Client: How does a minibinder grip a site that mixes greasy helical side chains, strand backbone and charged loops? My target is a cyclophilin-like domain-containing protein from Alicyclobacillus.

Target: MPRTIELGEDALTIRLSGLTSIAAFKRKIVIPYKFIANVDTAAPNLQSLIRLGGTSIGDIQDGHFWHGEDWYFLSYEHPDKVISLTLNDYYIGDRLYKVIVVGVDSHQDMKAMIEAKLDHH

Starting binder: QYSIVDIKFKPDLEEEYREDVRNLLKKAYESNKKKGASKKALDSAKQAIKALENGDSDYSLVLRLSAKDGYYYIKFRVYKNGNLLEPFYYKEKI

Consultant: It must bury nonpolar surface without stranding polar groups. Every structure and binding change here is a model's prediction, not a measurement. Each mutant is compared with the incumbent, the best design so far.

Client: What does the binder swap p.Gln1Ser do?

Consultant: Predicted binding is essentially unchanged. Gln1 lies against target Ile57 and hydrogen-bonds to the Gly58 backbone; serine only grazes them. Binder Tyr17 gains contact with target Ser21.

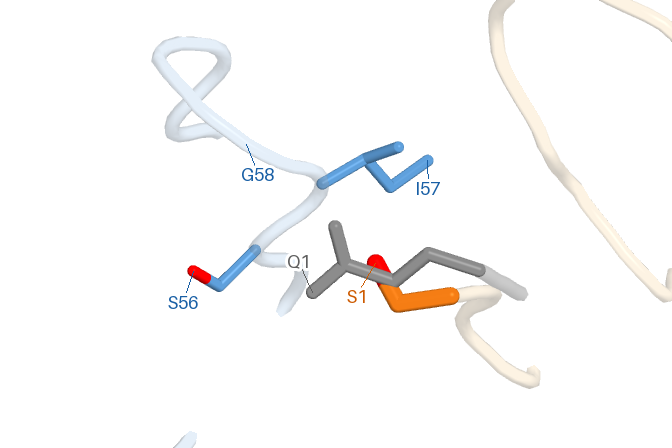
The p.Gln1Ser swap near target Ile57 and Gly58, with the old side chain gray, the new orange and target residues blue. Only one of the repeated predictions is pictured each time, with dashes for its possible hydrogen bonds; a bond that most other predictions lack is treated as absent in the text.

Client: And p.Leu24Phe with p.Leu65Gly?

Consultant: This mutant underperforms in silico. Leu24, on the binder's first helix, meets target Ile22, while Leu65, on its second strand, skims the target's Leu19 and Ala23. No reliable pose emerges, so crowding by phenylalanine or loosening by glycine is conjecture.

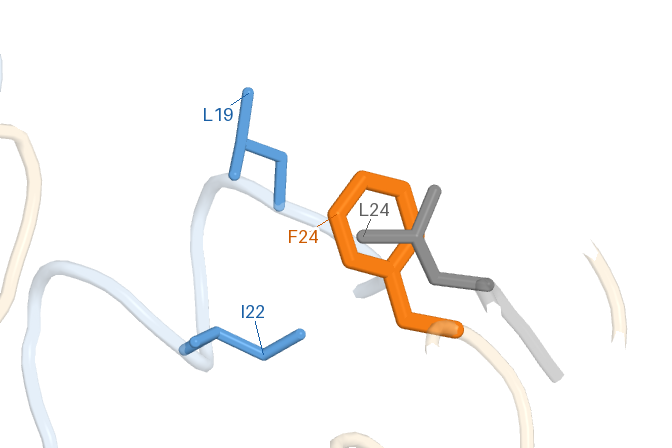
The p.Leu24Phe swap beside target Leu19 and Ile22.

Client: What about p.Val5Phe with p.Leu65Tyr?

Consultant: The modelled interaction gets much stronger, making this the incumbent. On the binder's first strand, Phe5 keeps valine's contacts with target Ala23 and Phe25 and adds Ile22 and Gly53. Tyr65 rests against target Leu19 and hydrogen-bonds to Arg51 and Asp62, plausibly suiting a mixed greasy and polar patch. The pose also shifts, and neither swap can take sole credit.

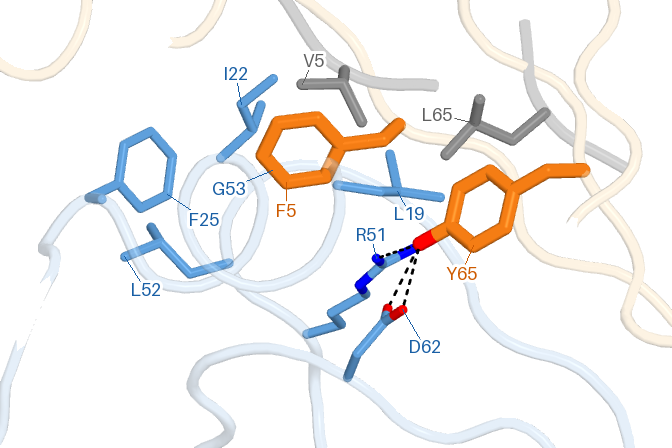
The p.Val5Phe and p.Leu65Tyr swaps among target Leu19, Ile22, Phe25, Arg51 and Asp62.

Client: Suppose both ends change, with p.Gln1Lys and p.Ile94Arg?

Consultant: It is predicted to bind far more weakly. In the incumbent, Gln1 hydrogen-bonds to the target's Asp59 backbone, and Ile94 touches the target's Pro2 and Glu77. Positive charges might seem suited to these acidic neighbours, but the mutant has no dependable pose to explain the loss.

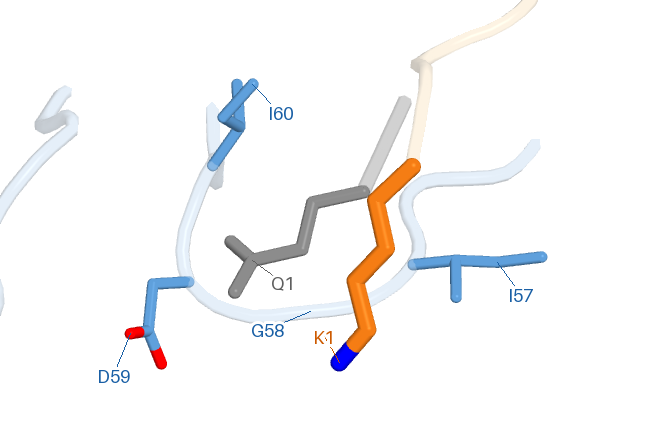
The p.Gln1Lys swap, overlaid on the earlier pose, near target Gly58 and Asp59.

Client: How does p.Tyr2Ile with p.Ala67Leu fare?

Consultant: It underperforms badly in silico. Binder Tyr2 pairs backbones with target Ile57 and leans against it, while Ala67 sits by the target's Ile60 and Glu77. Leucine may be too large there, though the new placement is too uncertain to tell.

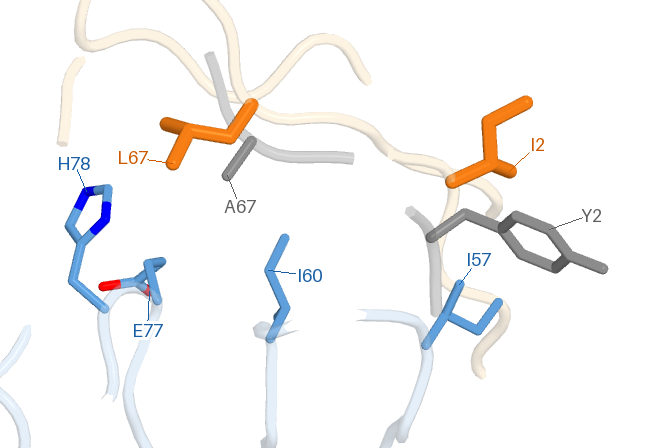
The p.Tyr2Ile and p.Ala67Leu swaps near target Ile57, Ile60 and Glu77.

Client: And p.Tyr2Leu with p.Ile74Phe?

Consultant: Modelled binding weakens sharply, without a trustworthy pose. Ile74, on the binder's third strand, normally touches target Leu19. Both mutants lacking Tyr2 suffer, suggesting its ring matters, but each carries another swap.

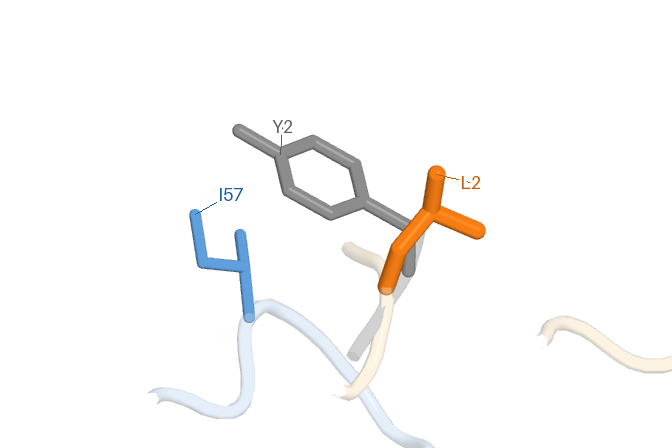
The p.Tyr2Leu swap, overlaid on the earlier pose, beside target Ile57.

Client: What happens with p.Phe5Val and p.Glu16Trp?

Consultant: The pair is predicted to bind more tightly and becomes the incumbent. Val5 retains only target Ala23. On the binder's first helix, position 16 trades a salt bridge with target Arg27 for tryptophan lying across Phe25, Lys26 and Arg27. An indole suits aromatic and cationic neighbours, which may outweigh the lost contacts, although neither swap is isolated. Binder Tyr65 stays, losing its bond to target Arg51 but touching Ala23.

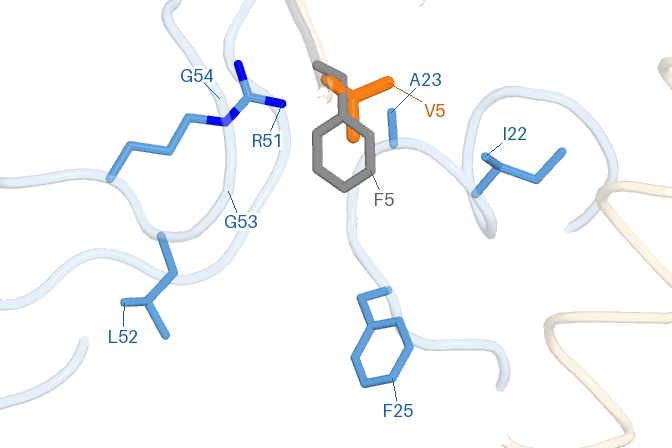
The p.Phe5Val swap near target Ile22, Ala23, Phe25 and Gly53.

Client: Next, p.Tyr72Gln with p.Ile94Val?

Consultant: The modelled interaction gets weaker. Tyr72, on the binder's third strand, covers target Leu19 and Thr20 and hydrogen-bonds to Glu77; glutamine keeps only Leu19. Val94 lets go of target Pro2, and binder Tyr2 loses its pairing with target Ile57. Any of these losses could contribute.

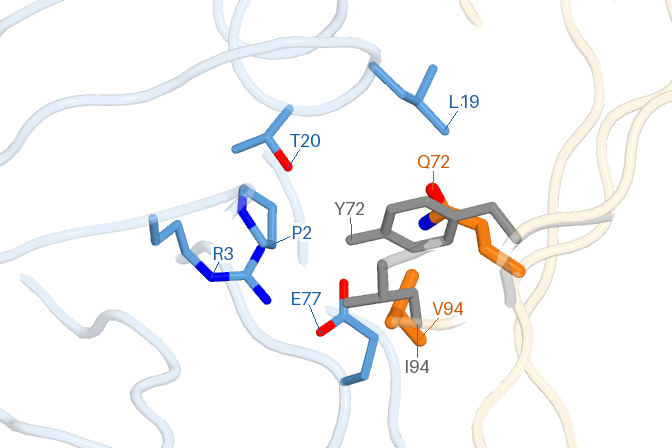
The p.Tyr72Gln and p.Ile94Val swaps near target Pro2, Leu19, Thr20 and Glu77.

Client: What of p.Tyr17His?

Consultant: It ties with the incumbent in silico. Histidine on this binder helix still meets target Ile22 and Phe25, but loses tyrosine's hydrogen bond to the Ile22 backbone. Ring contact may be enough.

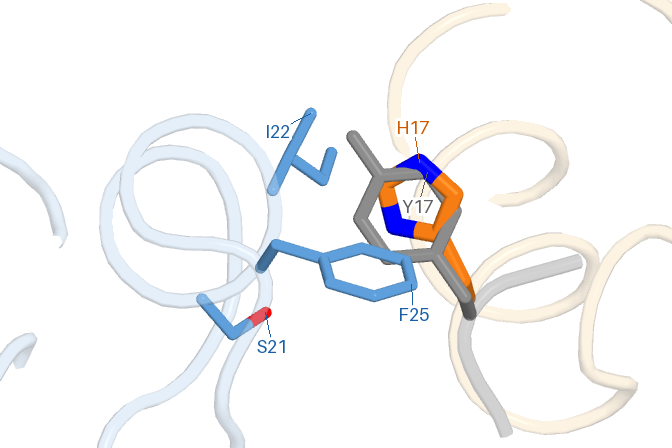
The p.Tyr17His swap beside target Ile22 and Phe25.

Client: And p.Tyr65Leu with p.Glu92Asn?

Consultant: Predicted binding holds about level. Leu65 keeps target Leu19 but gives up Ala23 and the Asp62 hydrogen bond; binder position 92 only brushes target Leu19 either way. The pose shifts, bringing binder Tyr72 against target Ile60, which may compensate. Tyr65 stays in the incumbent but seems dispensable here.

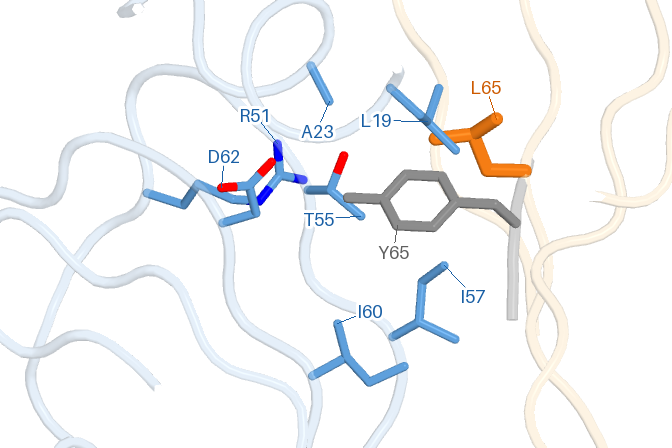
The p.Tyr65Leu swap near target Leu19, Ala23 and Asp62.

Client: How about p.Gln1His with p.Ile74Trp?

Consultant: Binding is predicted to be much weaker. His1 touches the target's Gly58 and Ile60 but lacks the Asp59 backbone bond. Trp74 still meets target Leu19, while binder Tyr72 loses target Thr20. Both mutants with an aromatic at 74 suffer, hinting at crowding, though neither isolates it.

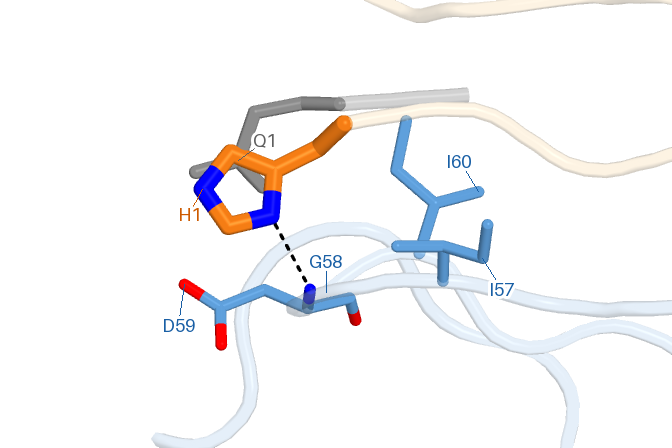
The p.Gln1His swap near target Gly58, Asp59 and Ile60.

Client: Does p.Leu24Ile matter?

Consultant: The modelled interaction barely moves. Isoleucine keeps target Ile22 and adds Leu19, so either aliphatic shape seems to suit this greasy helix.

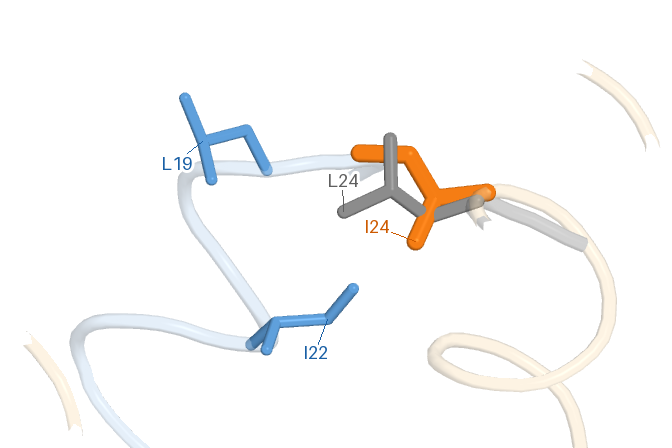
The p.Leu24Ile swap beside target Leu19 and Ile22.

Client: And p.Ile4Thr with p.Asp6Ser?

Consultant: They make no real difference in silico. On the binder's first strand, Thr4 preserves backbone bonds to target Arg51 and Thr55 and adds a hydrogen bond to Thr55. Ser6 loses the backbone pairing with target Gly53, and binder Ser3 its bond to target Arg51. Gains and losses may cancel.

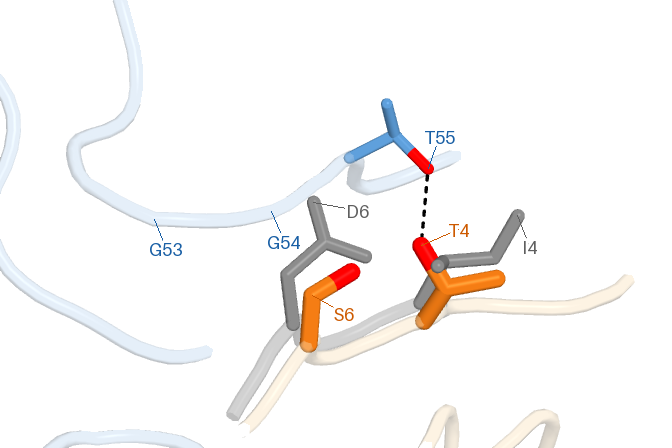
The p.Ile4Thr and p.Asp6Ser swaps along target Gly53, Gly54 and Thr55.

Client: What does p.Gln1Ser do on the current incumbent?

Consultant: Now it is predicted to bind more tightly, and it becomes the incumbent. Serine keeps glutamine's contact with target Gly58 and its Asp59 backbone bond, and reaches Ile60, which binder Ser3 releases. The pose has shifted since this swap first appeared, perhaps letting a short side chain nestle into the loop.

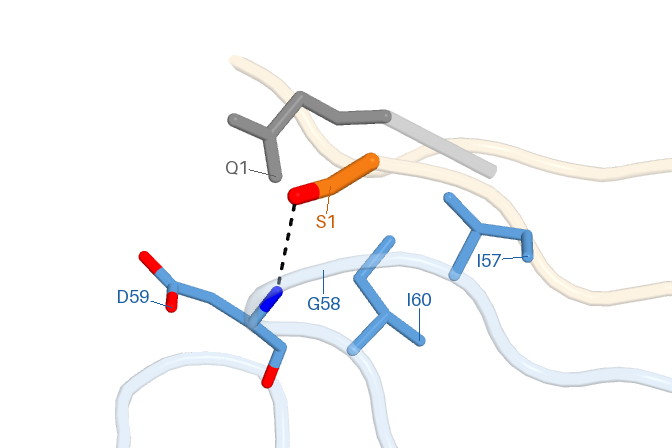
The p.Gln1Ser swap near target Gly58, Asp59 and Ile60.

Client: What about p.Tyr72Asp?

Consultant: The modelled interaction gets far weaker. Aspartate keeps target Leu19, but loses Thr20 and replaces the hydrogen bond to Glu77 with a nearby like charge. Binder Ser1 and Tyr2 also lose backbone bonds to the target. Repulsion probably compounds the loss of the ring.

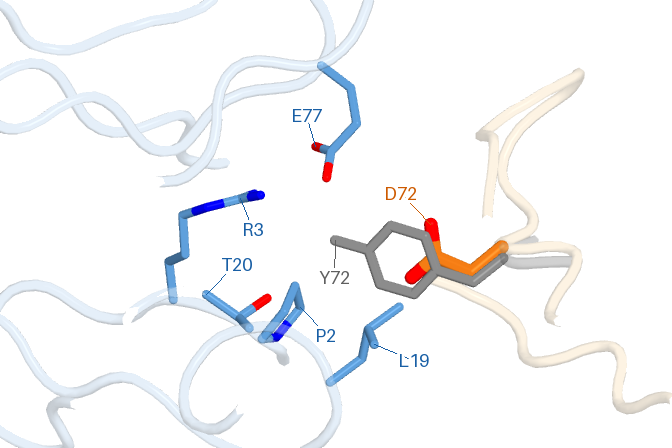
The p.Tyr72Asp swap near target Leu19, Thr20 and Glu77.

Client: And p.Asp20Gly?

Consultant: Predicted binding stays much the same. Asp20, on the binder's first helix, hydrogen-bonds to target Ser21, touches Ile22 and forms a salt bridge with Arg27; glycine merely skims Ile22. Binder Glu19 loses its bridge to that arginine too. Perhaps these polar pairs gain little over bonding with water.

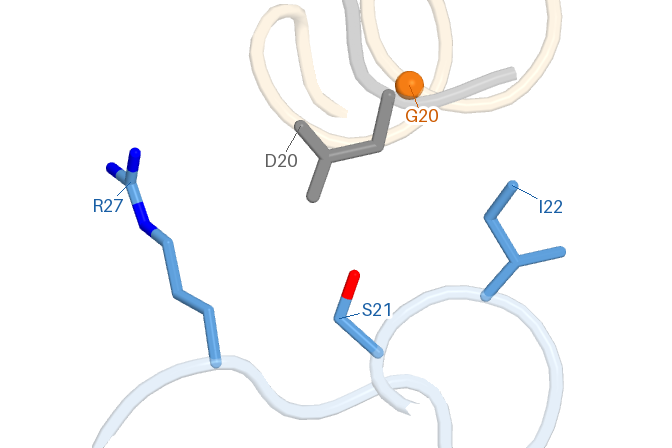
The p.Asp20Gly swap near target Ser21, Ile22 and Arg27.

Client: Which design comes out best?

Consultant: The one carrying p.Gln1Ser, p.Glu16Trp and p.Leu65Tyr, with Val5 restored. It is predicted to bind much more tightly than the start, with a confidently modelled interface.

Final binder: SYSIVDIKFKPDLEEWYREDVRNLLKKAYESNKKKGASKKALDSAKQAIKALENGDSDYSLVLRYSAKDGYYYIKFRVYKNGNLLEPFYYKEKI

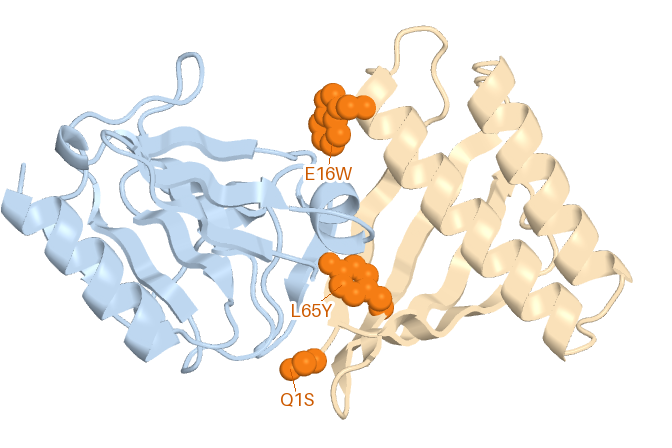
The final complex, target pale blue and binder pale orange, with side chains that differ from the start as orange spheres.

Client: So what does this target want?

Consultant: The predictions favor a binder strand pairing with the target's backbone from Gly53 to Ile57, led by a small Ser1 and probably an aromatic Tyr2. They favor nonpolar cover for target Leu19, Ile22 and Ala23, with aliphatic residues at binder positions 5, 24 and 74, a ring at 17, and tyrosine or leucine at 65. Binder Trp16 appears to suit the target's Phe25 to Arg27 loop, while the salt bridges to Arg27 look optional.

The clearest preference is for binder Tyr72, which combines a ring against target Leu19 and Thr20 with a hydrogen bond to Glu77. Avoid negative charge there. On weaker evidence from paired swaps, also avoid extra bulk at binder positions 24, 67 and 74, glycine at 65, and positive side chains at both ends together.